Tuning a helical minibinder against YceD

A phenylalanine on a helix of the target lies amid the site, its oily ring flanked by leucines, with acidic loops nearby. The target is the large ribosomal RNA subunit accumulation protein YceD from a Bacteroidales bacterium, possibly one domain of it.

Target: MSTMIIPVKNTVKGSQSFDFKVDKGFLEEFGNDFVLDVDCDVHVDEEKKGSWIEVLCKIKGTVVVECDRCLDPLPIEVDQEQLLVVRFDSDPETVEEEDDNVLILPEDQTELDLGQTVYDFICLSIPIVKVHPEGQCNPEMMARLKELEPEETPERNVPFSGLKDLLNKTNKKH

Starting binder: SIYEYVRRVRKMKVKILRDGVPLSKEKPSKETKKKMRQLEQRLKLIRHYIKQNHPELPDLAEELKDALDIVRELLKAL

Predicted starting complex, target first:
């Protein structure tokens, strides 16, 4: 269960800061099966702004994923800042908020669990294309993968008769 | 990858529709309503992130809006 919990009730007069760690155990709590490792720091600044609370999450560190090209571990830098606005209402389900970063909490809620939010932000920061910079893939893995790589798409479309033509080409060279 | 995460969001949408059938006259538990509220908050923050960091993927933000609308309608009916 997540331990990224901050108090939100009775913080009427100021600001507070909280620090959390994100490690592999954190990922396991959320059932993650695509990140190889993680080491991130989360710094949370909480500030009362009259009737609402601003929660600024700063996430910085490294997540390790599988390179799409060579399959070896690839560290990805995580460096992001997300502002959340916390408001309270006696019936949160009836509130129509305009902004997606506004959280409407019940008036009797005294804590905010940021675990799911931080997990989601880290996962979303992983790029769609995740490869080592040019020339930095594992050369042994690149060589092994090149030996297994088929010819470009035309050979995938070759019917049984295409296989016969290939064998005939070999015989003709004699 | 973000495509894998979107696929999980789509699965949540299907699960909500299947498990959150509104035709029952039985009042849902307080725990069910709490979980639905948490899901609503999760989806809107994901959508916020995507709009802020991936404006080139507007279709993804709209898929999340569709899921949000469903969850919000279920919450209002509860």
């Amino acid at each position: 269960m997540s331990t990224m919990i901050i108090p939100v009730k009775n913080t009427v007069k100021g600001s507070q800061s909280f620090d959390f760690k994100v490690d592999k155990g954190f990922l396991e709590e959320f059932g993650n099966d695509f990140v190889l490792d993680v080491d991130c720091d989360v710094h949370v600044d909480e500030e009362k702004k009259g009737s609402w609370i601003e929660v600024l999450c700063k996430i910085k560190g490294t997540v390790v994923v599988e390179c799409d090209r060579c399959l070896d571990p690839l560290p990805i830098e995580v460096d992001q800042e997300q502002l959340l606005v916390v408001r309270f209402d006696s019936d949160p389900e009836t509130v129509e908020e305009e902004d997606d970063n506004v959280l409407i909490l019940p008036e009797d809620q005294t804590e905010l669990d940021l675990g799911q939010t931080v997990y989601d932000f880290i996962c979303l920061s992983i790029p769609i294309v995740k490869v080592h910079p040019e020339g930095q893939c594992n050369p042994e893995m690149m060589a092994r993968l090149k030996e297994l790589e088929p010819e470009e798409t035309p050979e995938r479309n070759v019917p049984f008769s295409g296989l016969k033509d290939l064998l005939n080409k070999t015989n003709k060279k004699h | 990858s973000i495509y894998e995460y979107v696929r999980r969001v789509r699965k949540m949408k299907v699960k909500i529709l299947r498990d959150g059938v509104p035709l029952s006259k039985e009042k849902p538990s307080k725990e069910t309503k709490k979980k639905m509220r948490q899901l609503e908050q999760r989806l809107k923050l994901i959508r916020h992130y995507i709009k802020q960091n991936h404006p080139e993927l507007p279709d993804l933000a709209e898929e999340l809006k569709d899921a949000l609308d469903i969850v919000r309608e279920l919450l209002k009916a509860l």

All structures and outcomes here were computed, so each change in binding is a prediction and not a measurement. The three-helix, 78-residue binder initially laid its second helix across that phenylalanine, Phe121, and its first against Leu124 and Ile128. Edited residues are always the binder's, and those numbered above 78 always the target's.

The first candidate, Ile2Val+Tyr3Glu, altered the first helix, where Ile2 touched Leu124 and Ile128, and Tyr3 touched Ile128. It came out ahead in the prediction and became the working design. Val2 only grazed Ile128 and Glu3 made no lasting contact, but the binder's Tyr5 traded its hydrogen bond to Asp120 for one to the Leu124 backbone. Less bulk may have let the helix settle differently.

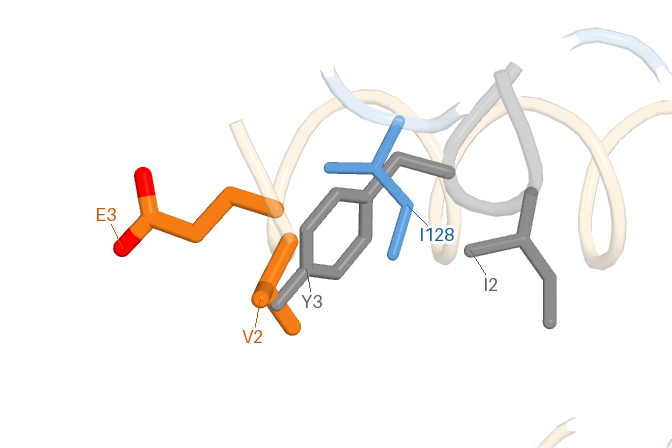
Ile2Val+Tyr3Glu beside Ile128, with the old binder overlaid on the new pose, old side chains gray, new ones orange and target residues blue. Each close-up shows one of several predicted models, with close polar atoms joined by dashes; the text goes by what most predictions agree on, which may be fewer bonds.

Gln41Asn+Tyr49Phe changed the second helix, where Gln41 lay against Leu103, and Tyr49 against Phe121, Leu124 and Ser125. The pair was predicted to boost binding and was carried forward. Asn41 kept Leu103, while Phe49 added Gln82 to the old contacts. A ring without a hydroxyl plausibly suits this largely oily patch, since burying a polar group is costly, though neither edit was tested alone.

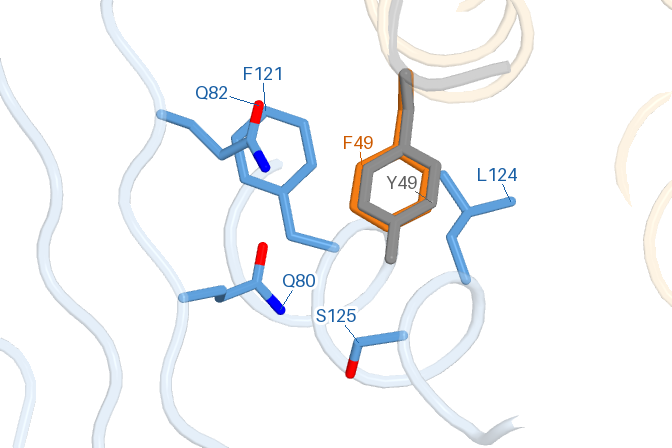
Tyr49Phe among Gln82, Phe121, Leu124 and Ser125.

Tyr5Phe+Leu17Ile+Asn41Gln+Phe49Tyr reversed both of those edits, replaced the noncontacting Leu17 and changed Tyr5, which bonded to Leu124 and touched Ile128. This was a far poorer predicted binder. Phe5, lacking a hydroxyl, kept only Ile128, and Tyr49 lost Gln82 and Ser125. The binder also lost a backbone hydrogen bond from Ser1 to Ile128 and a salt bridge from Glu4 to Lys130, suggesting a loosened amino terminus.

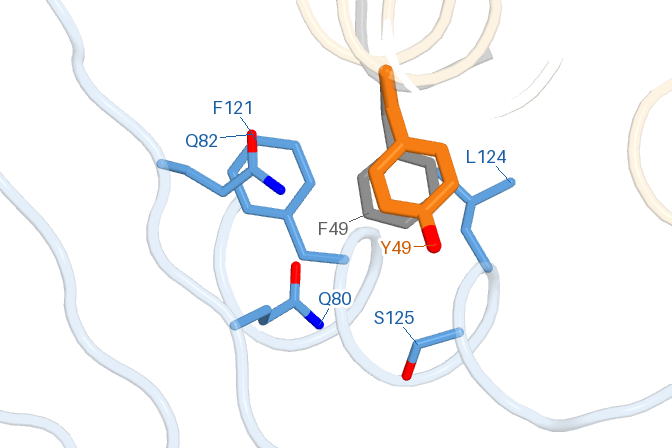
Phe49Tyr near Gln82, Phe121, Leu124 and Ser125.

In Glu40Trp+Arg47His, the old glutamate had no regular partner, while the arginine formed a salt bridge with Asp100. The candidate fell far behind in the prediction. Trp40 reached Pro92 and Glu93, but His47 offered Asp100 a hydrogen bond in place of the charge pair, and the Ser1 and Glu4 links vanished. A mostly neutral histidine is probably a weak substitute beside this acidic loop.

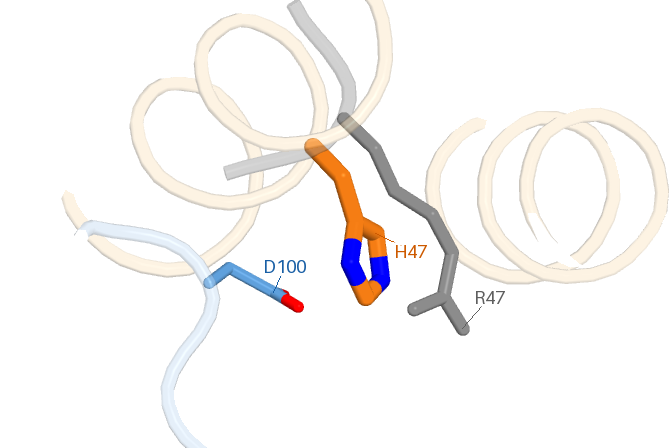
Arg47His beside Asp100.

Met12Glu+Leu45Phe replaced two hydrophobic residues: Met12 rested on Asp120, Cys123 and Leu124, and Leu45 on Leu84, Leu103 and Phe121. The edits were expected to hurt greatly. Glu12 lost contact, Phe45 additionally met Asn101 and Thr117, and the binder shifted. Repulsion between Glu12 and Asp120, or crowding by the ring, could be responsible.

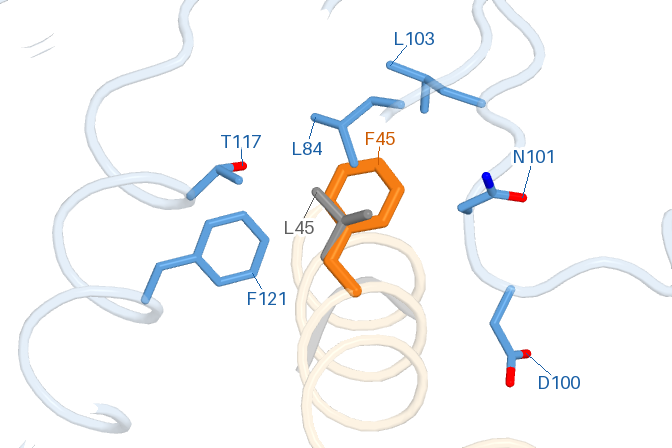
Leu45Phe among Leu84, Leu103, Thr117 and Phe121.

Next came Glu4Ser+Phe49Tyr. Glu4 paired with Lys130, though it also lay near the like-charged Asp68 of the target, and Phe49 occupied the Phe121 patch. Predicted binding diminished sharply. Ser4 found no partner, Tyr49 again lost Gln82 and Ser125, and the binder moved, with Tyr5 returning to Asp120. Both the lost charge and the added hydroxyl may have contributed.

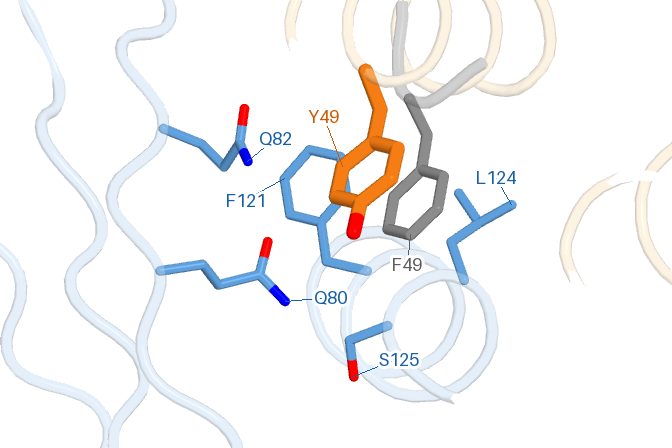
Phe49Tyr near Gln82, Phe121 and Ser125, with the old binder overlaid on the new pose.

Glu40Met+Asn41Gln+Phe49Tyr+Asp59Glu combined two positions lacking stable contacts with Asn41 on Leu103 and Phe49 on the Phe121 patch. It came out behind in the prediction. Met40 and Glu59 stayed unengaged, and Gln41 gained a hydrogen bond to the Ile104 backbone. That apparently did not offset the reduced contacts of Tyr49 and a displaced pose.

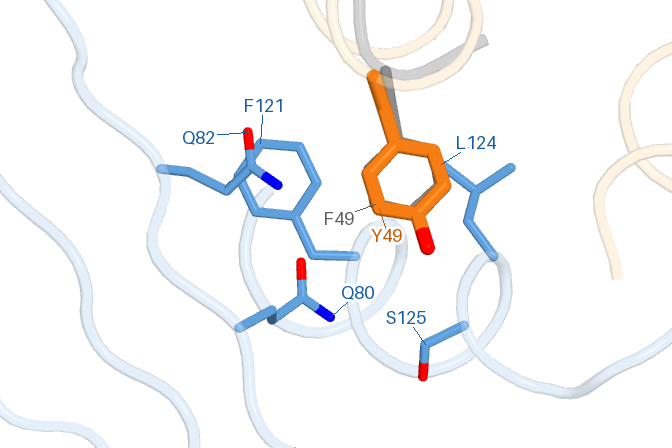
Phe49Tyr with Gln82, Phe121, Leu124 and Ser125.

Met12Trp+His48Phe put large rings in place of the methionine on Asp120, Cys123 and Leu124 and the histidine on Asp100 and Asn101. The result was a poorer predicted binder. Trp12 added Tyr119 and Phe48 kept the same neighbours, but the bridge from Glu4 to Lys130 disappeared. Tryptophan may have nudged the first helix, and phenylalanine cannot hydrogen bond with polar neighbours.

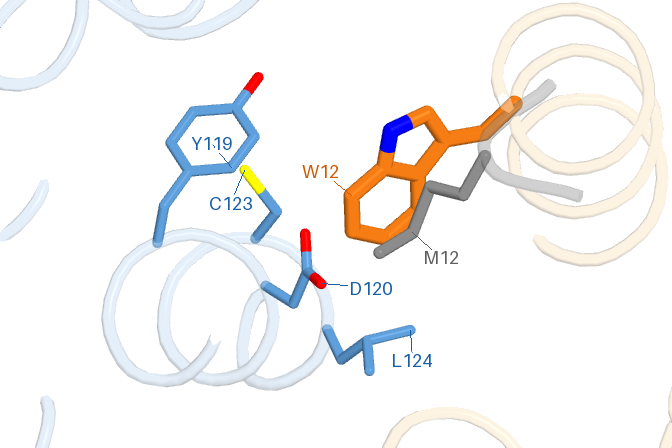
Met12Trp against Tyr119, Asp120, Cys123 and Leu124.

With Ser1Asp+Arg72Met, the edits fell on the serine bonded to Ile128 and an arginine that just brushed Glu97. They were predicted to diminish binding. Asp1 preserved the backbone bond, and Met72 made no persistent contact. The contacts explain little, although both edits made the binder more negative against an acidic surface.

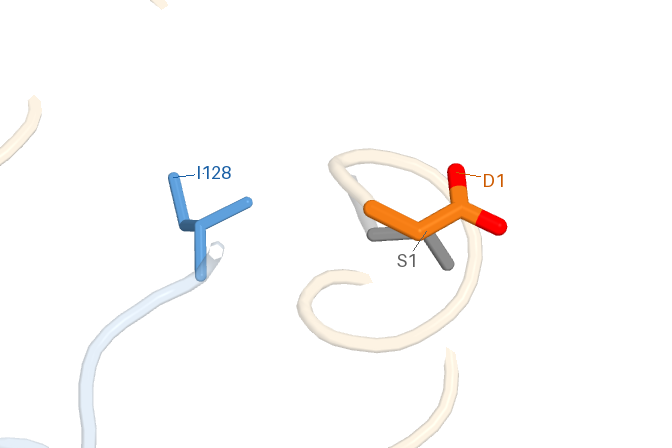
Ser1Asp beside Ile128.

Phe49Tyr+Leu75Phe joined the edit at the Phe121 patch to one in the third helix, where Leu75 skimmed Glu93. This candidate finished far behind in the prediction. Phe75 pressed on Glu93, but Tyr49 lost Gln82 and Ser125, the binder shifted, and Ser1 left Ile128. The recurring pattern cast suspicion on the hydroxyl, although Phe49Tyr always came with other edits.

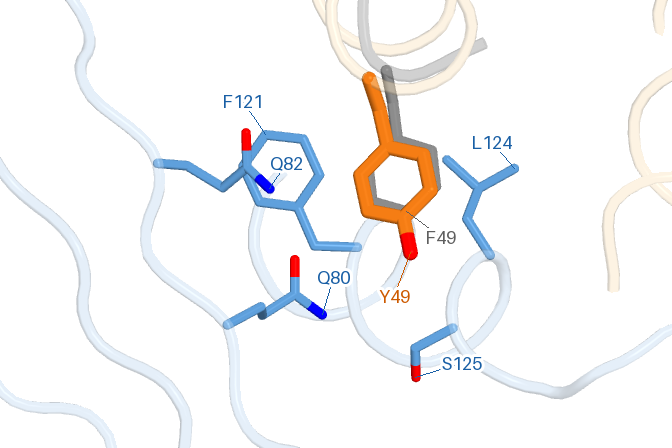
Phe49Tyr amid Gln82, Phe121, Leu124 and Ser125.

Tyr5Arg+Arg37Leu+Phe49Arg+His54Lys touched several parts of the interface. Tyr5 held Leu124 and Ile128, Arg37 lay on Pro92 and paired with Glu93, Phe49 covered Phe121, and His54 met Ile128. The combination was expected to hurt severely. No reliable bound arrangement emerged, so new contacts could not be assigned. Placing charges on hydrophobic surfaces is a likely cause.

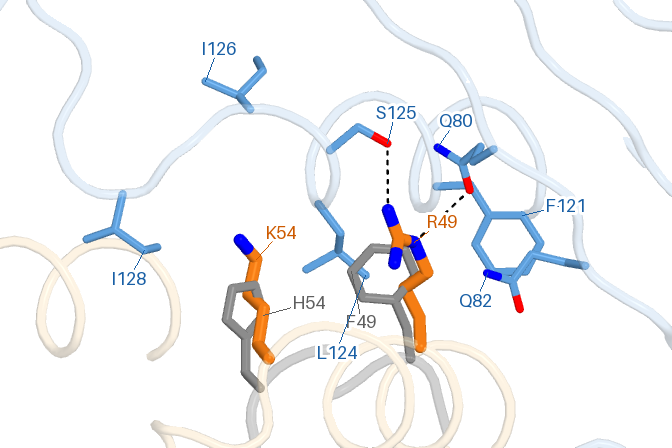
Phe49Arg+His54Lys near Phe121, Leu124 and Ile128.

His48Met+Leu75Lys replaced the histidine on Asp100 and Asn101 and the leucine at the edge of Glu93. It proved a poorer predicted binder. Met48 left Asp100 and reached Gln82 and Phe121, while Lys75 lay against Glu93 and the third helix gained polar contacts. As with Phe48, a nonpolar side chain may have suited the Asp100 loop less well than histidine.

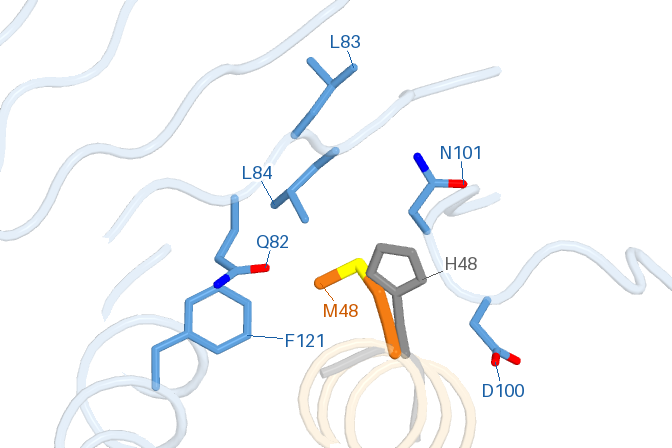
His48Met among Gln82, Asp100, Asn101 and Phe121.

Tyr5Gly+Arg42Ala+Lys65Ser+Leu68Phe removed the tyrosine on Leu124 and Ile128 and an arginine that touched Gln116 and formed a salt bridge with Asp120. The binder's Lys65 had no fixed partner, and its Leu68 hardly reached Asp100. Predicted binding dropped steeply. Gly5 and Ala42 retained only glancing contacts, Ser65 and Phe68 had none that lasted, and the pose changed. Two anchors were probably lost at once, and glycine also tends to weaken helices.

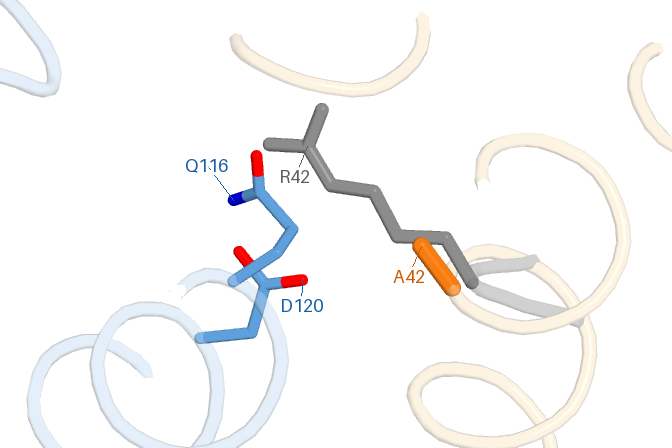
Arg42Ala opposite Gln116 and Asp120.

Glu4Ser+Tyr5Leu+Arg37Leu+Asn41Gln changed the partners of Lys130, Leu124, Glu93 and Leu103, respectively. It came out behind in the prediction. Ser4 grazed Ile128, Leu5 touched only Ile128, and Leu37 lay on Pro92 and Glu93 without a charge pair. Gln41 again bonded to Ile104, and the binder's Lys33 took up Glu93, but these gains seemingly fell short of the polar links surrendered.

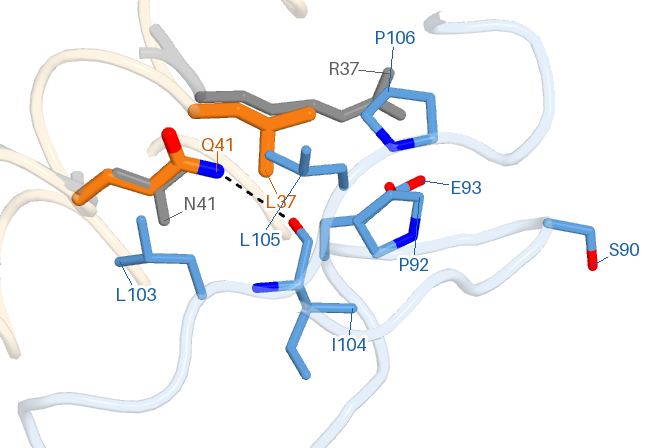
Arg37Leu+Asn41Gln near Pro92, Glu93, Leu103 and Ile104.

In Lys11Ala+Gly20Ala+Glu63Arg+Lys76Arg, Lys11 had paired with the target's Asp33, Lys76 had lightly touched Glu93, and the other two had no consistent contacts. The set was predicted to boost binding and became the working design. Arg76 hydrogen bonded to the Glu93 backbone, while the other new residues stayed clear of the target. That bond, the helix preference of alanine or a more positive third helix could each have helped, despite the lost salt bridge.

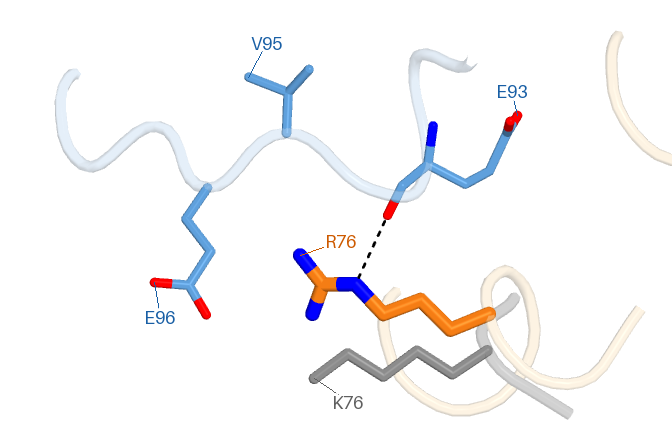
Lys76Arg beside Glu93, Val95 and Glu96.

Arg42Trp+Asn53Glu replaced the arginine on Gln116 and Asp120 and an asparagine at the fringe of Gln82. This was expected to hurt binding. Trp42 kept Gln116 and hydrogen bonded to Asp120, Glu53 remained marginal, and the binder's Arg37 lost its salt bridge to Glu93. As with Ala42, a neutral side chain probably served Asp120 less well than a positive one.

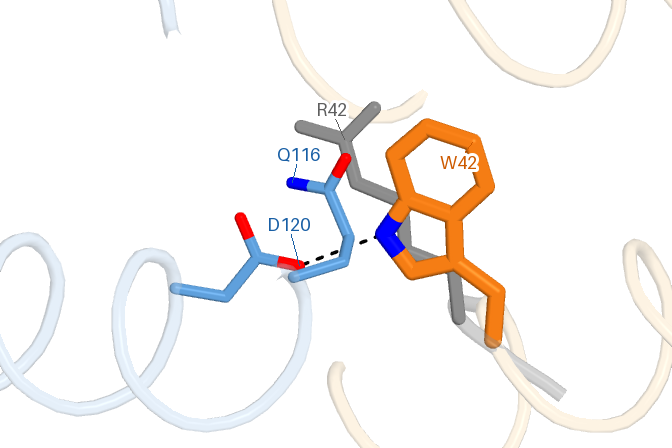
Arg42Trp against Gln116 and Asp120.

The best design overall carried Ile2Val+Tyr3Glu, Gln41Asn+Tyr49Phe and Lys11Ala+Gly20Ala+Glu63Arg+Lys76Arg. It was a far better predicted binder than the start, with a confidently modelled interface.

Final binder: SVEEYVRRVRAMKVKILRDAVPLSKEKPSKETKKKMRQLENRLKLIRHFIKQNHPELPDLAERLKDALDIVRELLRAL

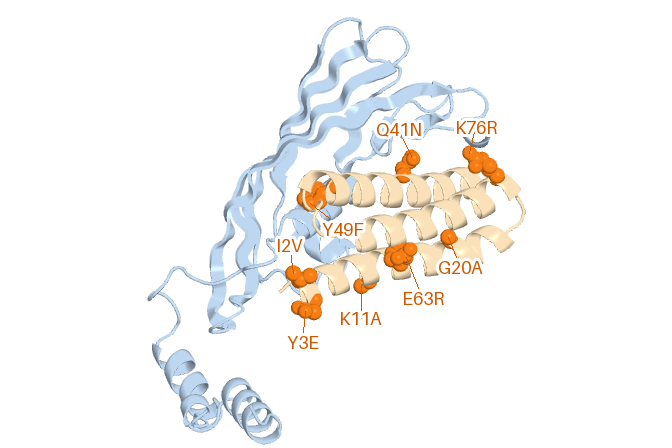
The final complex, with the target pale blue, the binder pale orange and side chains differing from the start as orange spheres.

Because edits always came in groups, preferences at single positions remain inferences. The predictions favor a hydrophobic center, with the binder's Leu45 and Phe49 against Phe121, and Met12 and Ile46 against Leu124. They favor Tyr5, whose ring and hydroxyl provide both packing and a backbone hydrogen bond, supported by Ser1 at Ile128 and Glu4 at Lys130. Around that center they favor arginines at 37, 42 and 47 facing Glu93, Asp120 and Asp100, another at 76, and the polar Asn41 and His48.

The changes to avoid, on these predictions, are a hydroxyl or charge at binder position 49, larger rings at 12 or 45, replacing Tyr5, and neutralizing the arginines that meet the target's acids. Extra contacts did not in themselves improve predicted binding, particularly when the first helix lost its hold near Ile128.